# A minibinder against a bacterial PemK-like protein

Target, PemK-like protein: MGIQFNPEQGTILICDFKGFLQPEMIKRRPVVVVSPRLRKRHGLCTVVPLSTTPPKEVAAYHFKLHVVPVLPAPYNAAFHWVKADMVYTVSFDRLFLPFGTKDGSGKRIYDTRVIDKADLLKIQHCMLHGLGLSALTDYL

Starting binder, 68 residues: SSERAEEAMELIREAVERFNRDEDWTEDRRDALRQVARDILASAFPDDPAEAKAFLREVFDDDDDEED

Folding the sequences together gives this model.
Amino acid sequence: MGIQFNPEQGTILICDFKGFLQPEMIKRRPVVVVSPRLRKRHGLCTVVPLSTTPPKEVAAYHFKLHVVPVLPAPYNAAFHWVKADMVYTVSFDRLFLPFGTKDGSGKRIYDTRVIDKADLLKIQHCMLHGLGLSALTDYL
Amino acid sequence: SSERAEEAMELIREAVERFNRDEDWTEDRRDALRQVARDILASAFPDDPAEAKAFLREVFDDDDDEED
């Protein structure tokens, strides 16, 4: 069962890409919500994935995001590559808040972070490059 | 300036027209462009959000407004 709320733009979530086909994403991995909350659309948002695997060749649609503090295990790397060419509109049922169990109380502590506006802006620039719309980056 | 806003609107219109012509108008591409376009036009029309909203509705052929 996924998230039961409409996430804010820039939220980091865990997305289950089960059922996707390579070379699409096919595993659970962190994503950044890039869509705003839309009044008439329900149960869907648009995301871009994070990966600790560097791209074979870094392109204009790639951005190395510094994630501080690190996400809960197993996503606890300090740096994640945003692959902004891989844009997905997904059901909330695929999306989960990151959580850890480090305090040992048996109570989950959910990570509800939103990336800062500078990082979101950078991701938006990368998305425009991935769409072949680099001329629009001058206006963002 | 209004010149810069009109330049951005022209580029956005051309991009949507290209996506429509190429029949490459997936929900993913539409959402990606629309949300970036919203941010560009908010910067261009900070005191007149109705103009930005009207343009986006016309160009994207939808009425799916942002939540307040």

The site includes a largely hydrophobic patch on the target, formed by Leu128, Leu131, Leu133, Ala135, Leu136, Tyr139 and Leu140, which faces helices 1 and 2 of the binder. Helix 2 also reaches the target's Gln9, Gln124, Thr46 and Val87 to Thr89, while the binder's acidic tail follows a basic target loop from Pro36 to Arg41.

All structures and binding outcomes here are computational estimates, and none has been measured. Each step makes one substitution in the baseline, the best design up to that point.

## The helical face and its edges

In the first step, V36E underperforms the starting design in silico by a wide margin. The binder's Val36, on helix 2, sits against the target's Gln124, Leu128 and Leu140, whereas the glutamate variant has no reliable predicted binding mode. Burying a carboxylate between leucines is the likely problem, since it sheds water without gaining a partner charge.

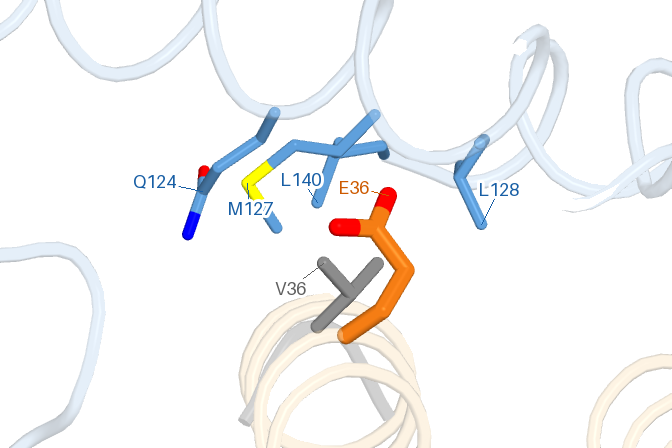
V36E laid onto the earlier design's pose, with the old side chain gray, the new one orange, and the target's Gln124, Met127, Leu128 and Leu140 blue. Here and below, any dashes link polar atoms that lie close in one sampled model; the text follows the consensus of the predictions, so the two can differ.

I12V also falls far below the baseline in silico. Ile12 on binder helix 1 touches the target's Leu136, and with valine the complex cannot be placed with confidence. Only a methyl group is removed, which suggests that this position needs reach as well as hydrophobicity.

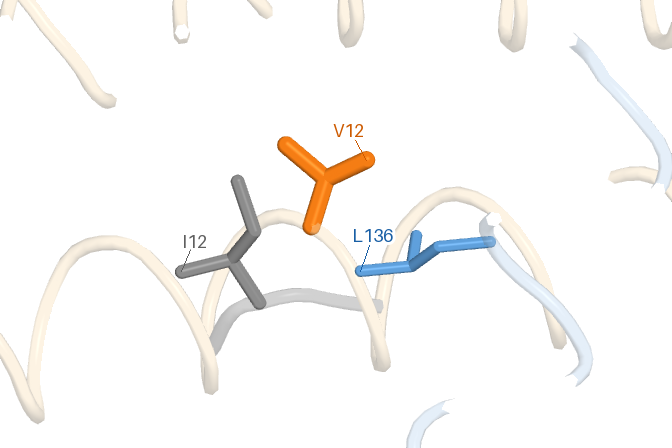
I12V beside the target's Leu136.

D28M outperforms the baseline in silico and is carried forward. Asp28 on binder helix 2 lies along the target's Val87, Tyr88 and Thr89, hydrogen bonding to the side chain and backbone of Thr89. Methionine gives up those bonds and only grazes Val87, while the binder's Phe19 gains contact with the target's Leu131. The aspartate's bonds may not repay the cost of partly burying its charge.

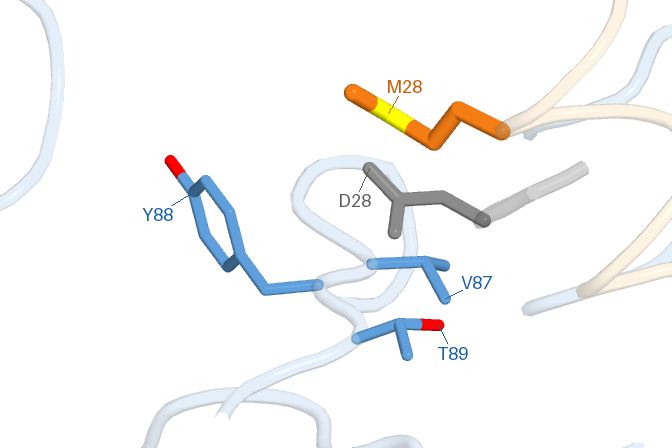
D28M with the target's Val87, Tyr88 and Thr89.

With R38A, the design underperforms heavily in silico. Arg38 on binder helix 2 only brushes the target's Pro36 and Leu38, yet the alanine variant has no dependable modelled pose. Such light contacts do not explain so large a loss.

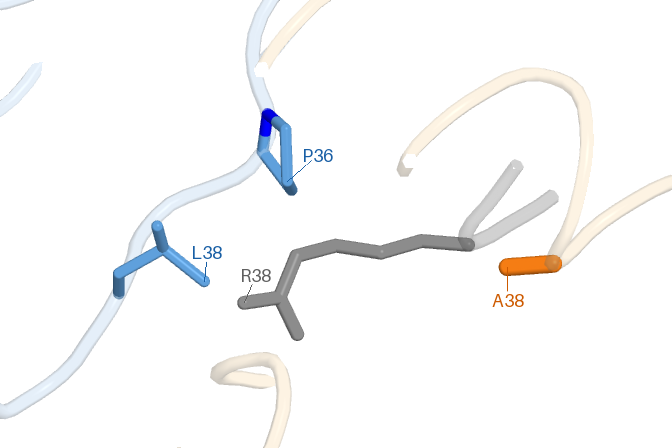
R38A near the target's Pro36 and Leu38.

L33R likewise underperforms by a large margin in silico. Leu33 on binder helix 2 rests against the target's Leu133, and with arginine no convincing complex is predicted. A long, charged side chain is probably a poor match for this cluster of leucines.

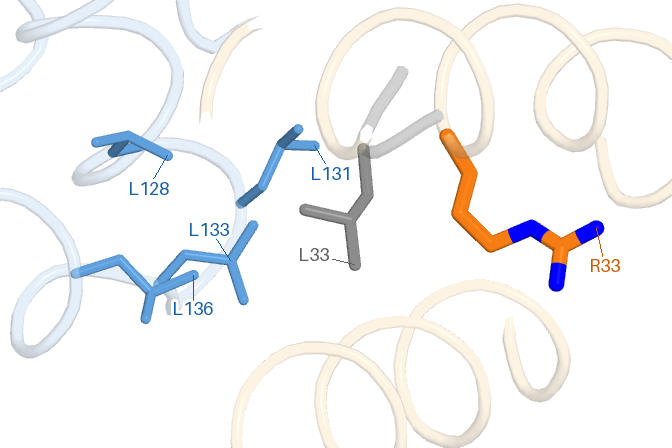
L33R among the target's Leu128, Leu131, Leu133 and Leu136.

## The acidic tail

E66F underperforms the baseline in silico. Glu66 in the binder's tail touches the target's Pro36. Phenylalanine keeps that contact, adds Leu38 and makes a backbone hydrogen bond to Arg39, but the binder's Phe19 loses the target's Leu131. The extra local contact may not make up for removing a negative charge beside a basic loop.

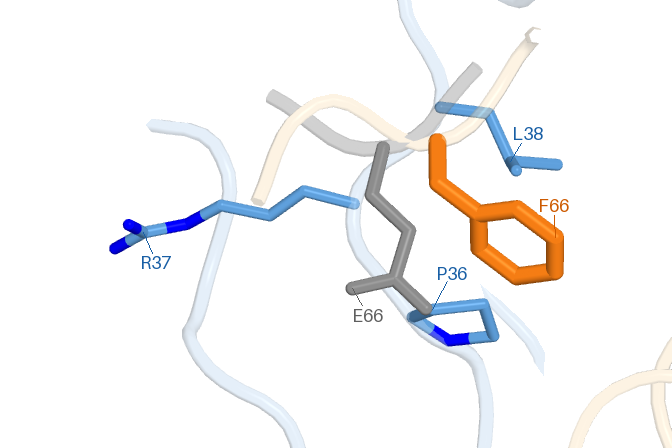
E66F with the target's Pro36, Arg37 and Leu38.

At the same position, E66L underperforms severely in silico. Leucine touches the target's Pro36 just as glutamate does, the neighbouring tail residues shift their backbone bonds, and the binder's Phe19 again leaves the target's Leu131. Both results fit a preference for negative charge, although Glu66 forms no salt bridge of its own. Phenylalanine's broader contact may soften the loss.

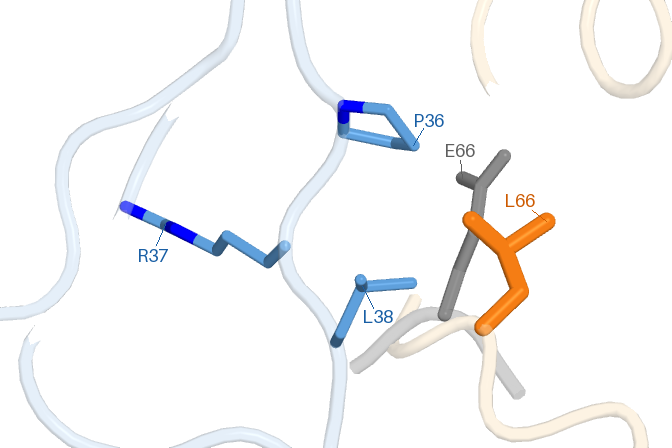
E66L with the target's Pro36, Arg37 and Leu38.

## Around the target's Gln124, Leu136 and Tyr139

D39M underperforms in silico. Asp39 on binder helix 2 hydrogen bonds to the target's Gln9 and Gln124, while methionine merely leans on Gln124. The binder's Ser43 gains contacts with the target's Tyr139 and Leu140, but binder Ala15 and Leu33 both lose the target's Leu133. The glutamines appear to favor a polar partner.

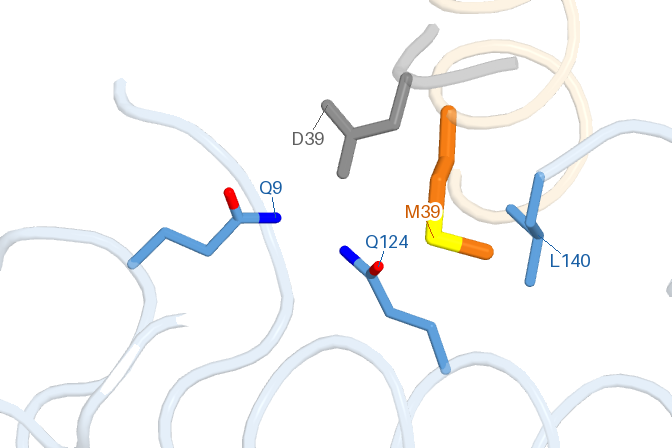
D39M with the target's Gln9, Gln124 and Leu140.

For A15I, the result in silico is a steep drop from the baseline. Ala15 on binder helix 1 meets the target's Leu133. Isoleucine meets Leu136 instead, and the binder's Phe19 loses the target's Leu131. The branched side chain probably needs more room than is available, unsettling the helix.

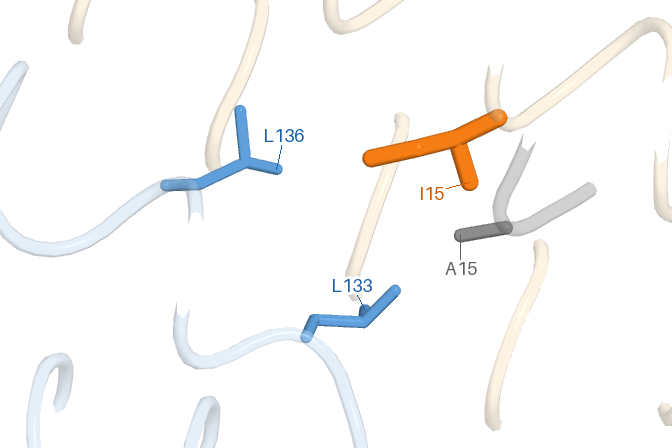
A15I with the target's Leu133 and Leu136.

A8D underperforms sharply in silico. Ala8 on binder helix 1 lies against the target's Tyr139, and the aspartate variant yields no trustworthy pose. Aspartate is larger, charged and less suited to a helix, and any of these could disturb a close fit against the ring.

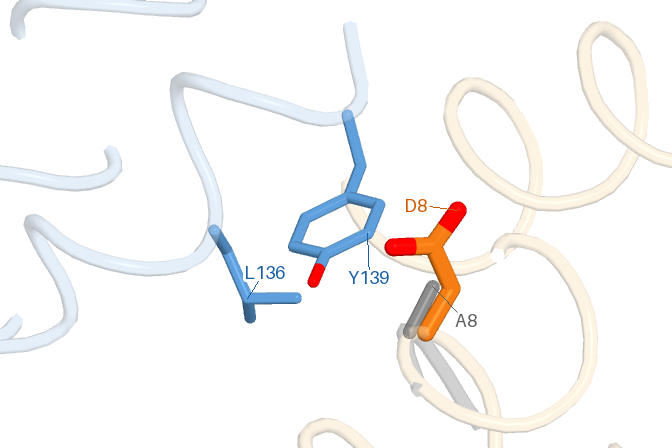
A8D laid onto the earlier design's pose, with the target's Leu136 and Tyr139.

A44V outperforms the baseline in silico by a wide margin and joins D28M in the new baseline. Ala44 on binder helix 2 has no consistent target contact, but valine reaches the target's Tyr139. The binder's Ile40 trades Tyr139 for the target's Leu128, and its Ser43 gains a hydrogen bond to the Tyr139 backbone, although binder Gln35 loses the target's Pro36. Valine seems to fill unused space, giving the ring a nonpolar neighbour opposite helix 1.

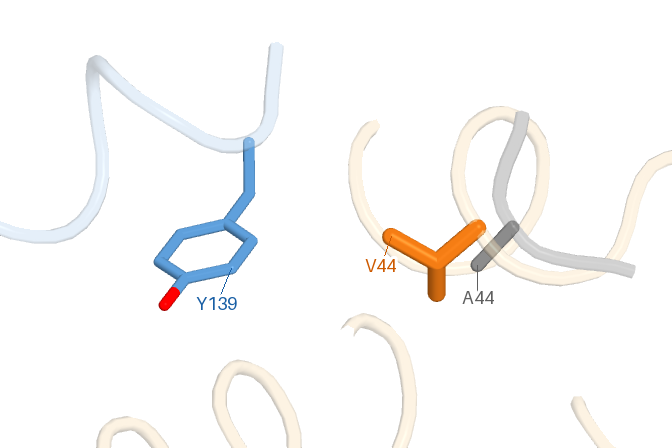
A44V beside the target's Tyr139.

## The tail and the helical face

Repeated on this baseline, E66L again underperforms greatly in silico. Leucine retains the contact with the target's Pro36, but binder residues Val36, Asp39 and Ile40 lose the target's Met127, Gln9 and Leu128, respectively, with some new contacts forming elsewhere. The same outcome in two backgrounds supports the inference that glutamate suits this part of the tail.

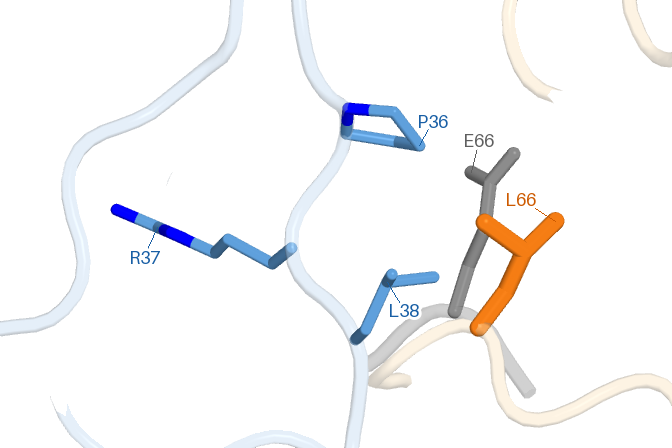
E66L with the target's Pro36, Arg37 and Leu38.

L33A leaves the design underperforming badly in silico. Where leucine sits firmly against the target's Leu133, alanine only skims Leu131 and Leu133. Farther away, the binder's Ser43 loses its bond to the target's Tyr139, and binder Asp63 its salt bridge to the target's Lys40. Together with L33R, this suggests that the position needs nonpolar bulk, and that avoiding charge is not enough.

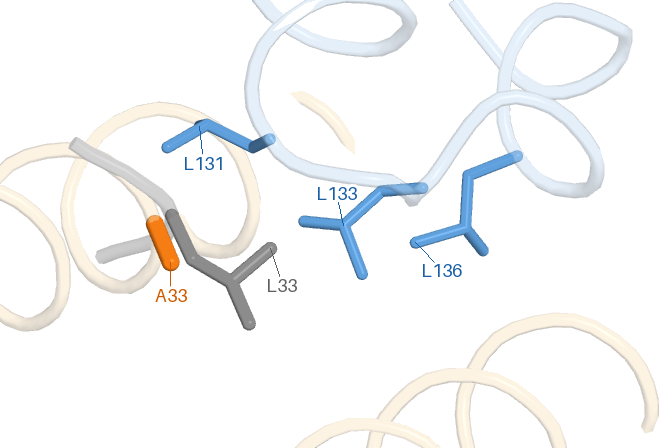
L33A with the target's Leu131, Leu133 and Leu136.

M28A performs about level with the baseline in silico, so methionine stays. In this background, the binder's Met28 touches the target's Tyr88. Alanine touches Val87 and Tyr88, and its backbone hydrogen bonds to Thr89. Since a small side chain does as well, the earlier gain from D28M probably owes more to removing aspartate than to adding methionine.

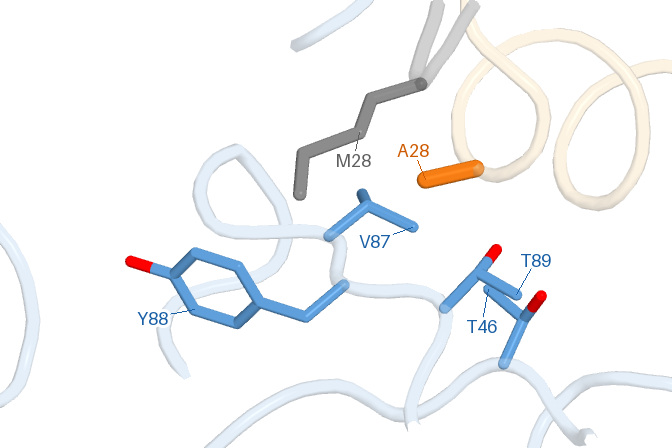
M28A with the target's Thr46, Val87, Tyr88 and Thr89.

I40L underperforms drastically in silico. Ile40 on binder helix 2 nestles among the target's Leu128, Leu136 and Leu140, while the leucine variant has no well-defined predicted placement. The two side chains are isomers that branch at different carbons, so shape is the likely cause.

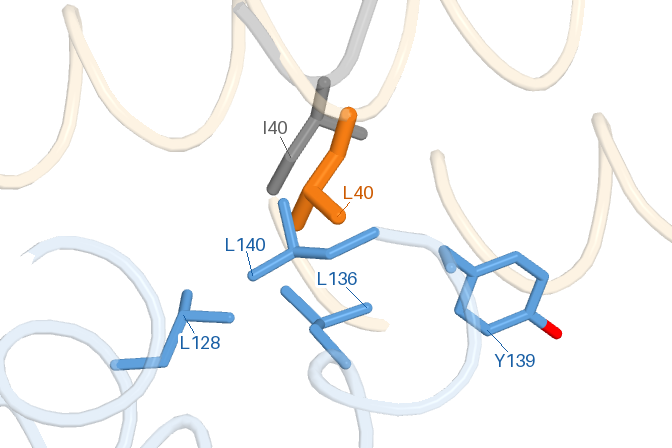
I40L among the target's Leu128, Leu136, Tyr139 and Leu140.

In silico, L11T underperforms the baseline by a long way. Leu11 on binder helix 1 spans the target's Ala135, Leu136 and Tyr139, and with threonine no reliable complex emerges. The shorter side chain presumably cannot cover all three, and it brings a hydroxyl to a nonpolar surface.

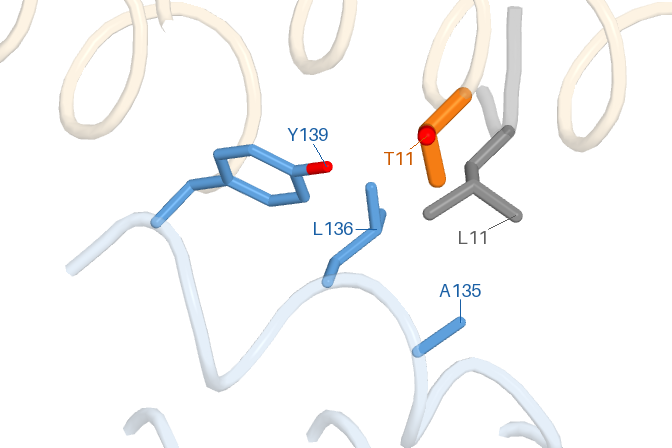
L11T with the target's Ala135, Leu136 and Tyr139.

L33K is also a large underperformer in silico. It replaces the leucine facing the target's Leu133, and the modelled pose becomes uncertain. Lysine has a hydrocarbon stem but ends in a charge, so the result again points to a need for a bulky, wholly nonpolar residue.

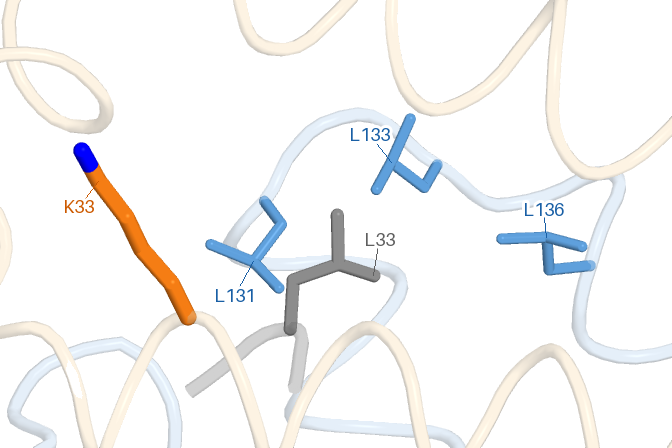
L33K laid onto the earlier design's pose, with the target's Leu131, Leu133 and Leu136.

D39N roughly matches the baseline in silico and is not carried forward. Aspartate hydrogen bonds to the target's Gln9 and Gln124, whereas asparagine bonds to and rests against Gln124 alone. Set beside D39M, this suggests that hydrogen bonding to Gln124 matters more than the charge or the bond to Gln9.

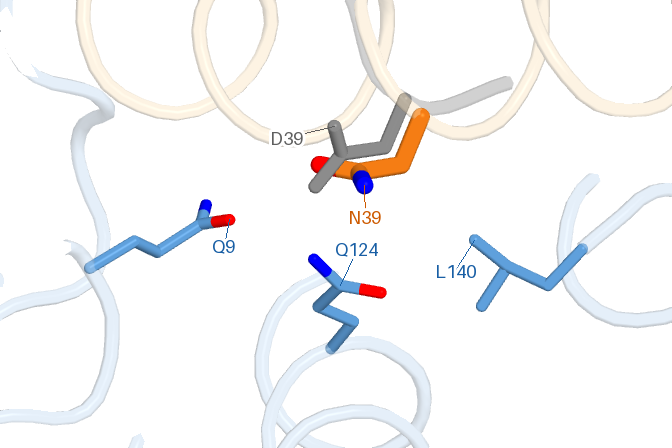
D39N with the target's Gln9, Gln124 and Leu140.

## The resulting interface

The best design overall is D28M + A44V, which far outperforms the start in silico and has a confidently predicted interface.

Final binder: SSERAEEAMELIREAVERFNRDEDWTEMRRDALRQVARDILASVFPDDPAEAKAFLREVFDDDDDEED

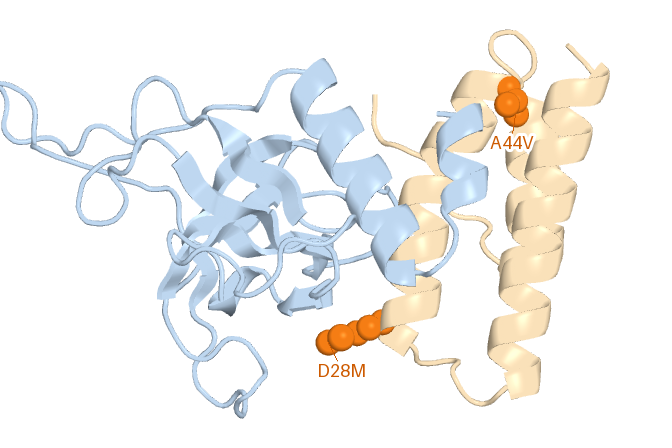
The whole final complex, with the target pale blue, the binder pale orange and the side chains that differ from the start as orange spheres.

The predictions favor a closely fitted nonpolar face against the target's leucines and Tyr139. On the binder, that means small alanines at 8 and 15, full-sized Leu11, Ile12 and Leu33, and branched Val36 and Ile40, with Val44 extending the face to Tyr139. Charged residues at 8, 33 and 36 are disfavored, and even conservative changes at 12 and 40 carry a large predicted cost.

At the edges, the predictions favor methionine or alanine over aspartate at binder position 28, and aspartate or asparagine over methionine at 39, facing the target's Gln124. Binder Arg38 is worth keeping despite its modest contacts. Along the target's basic loop, they favor keeping the tail's Glu66 and avoiding a hydrophobic replacement.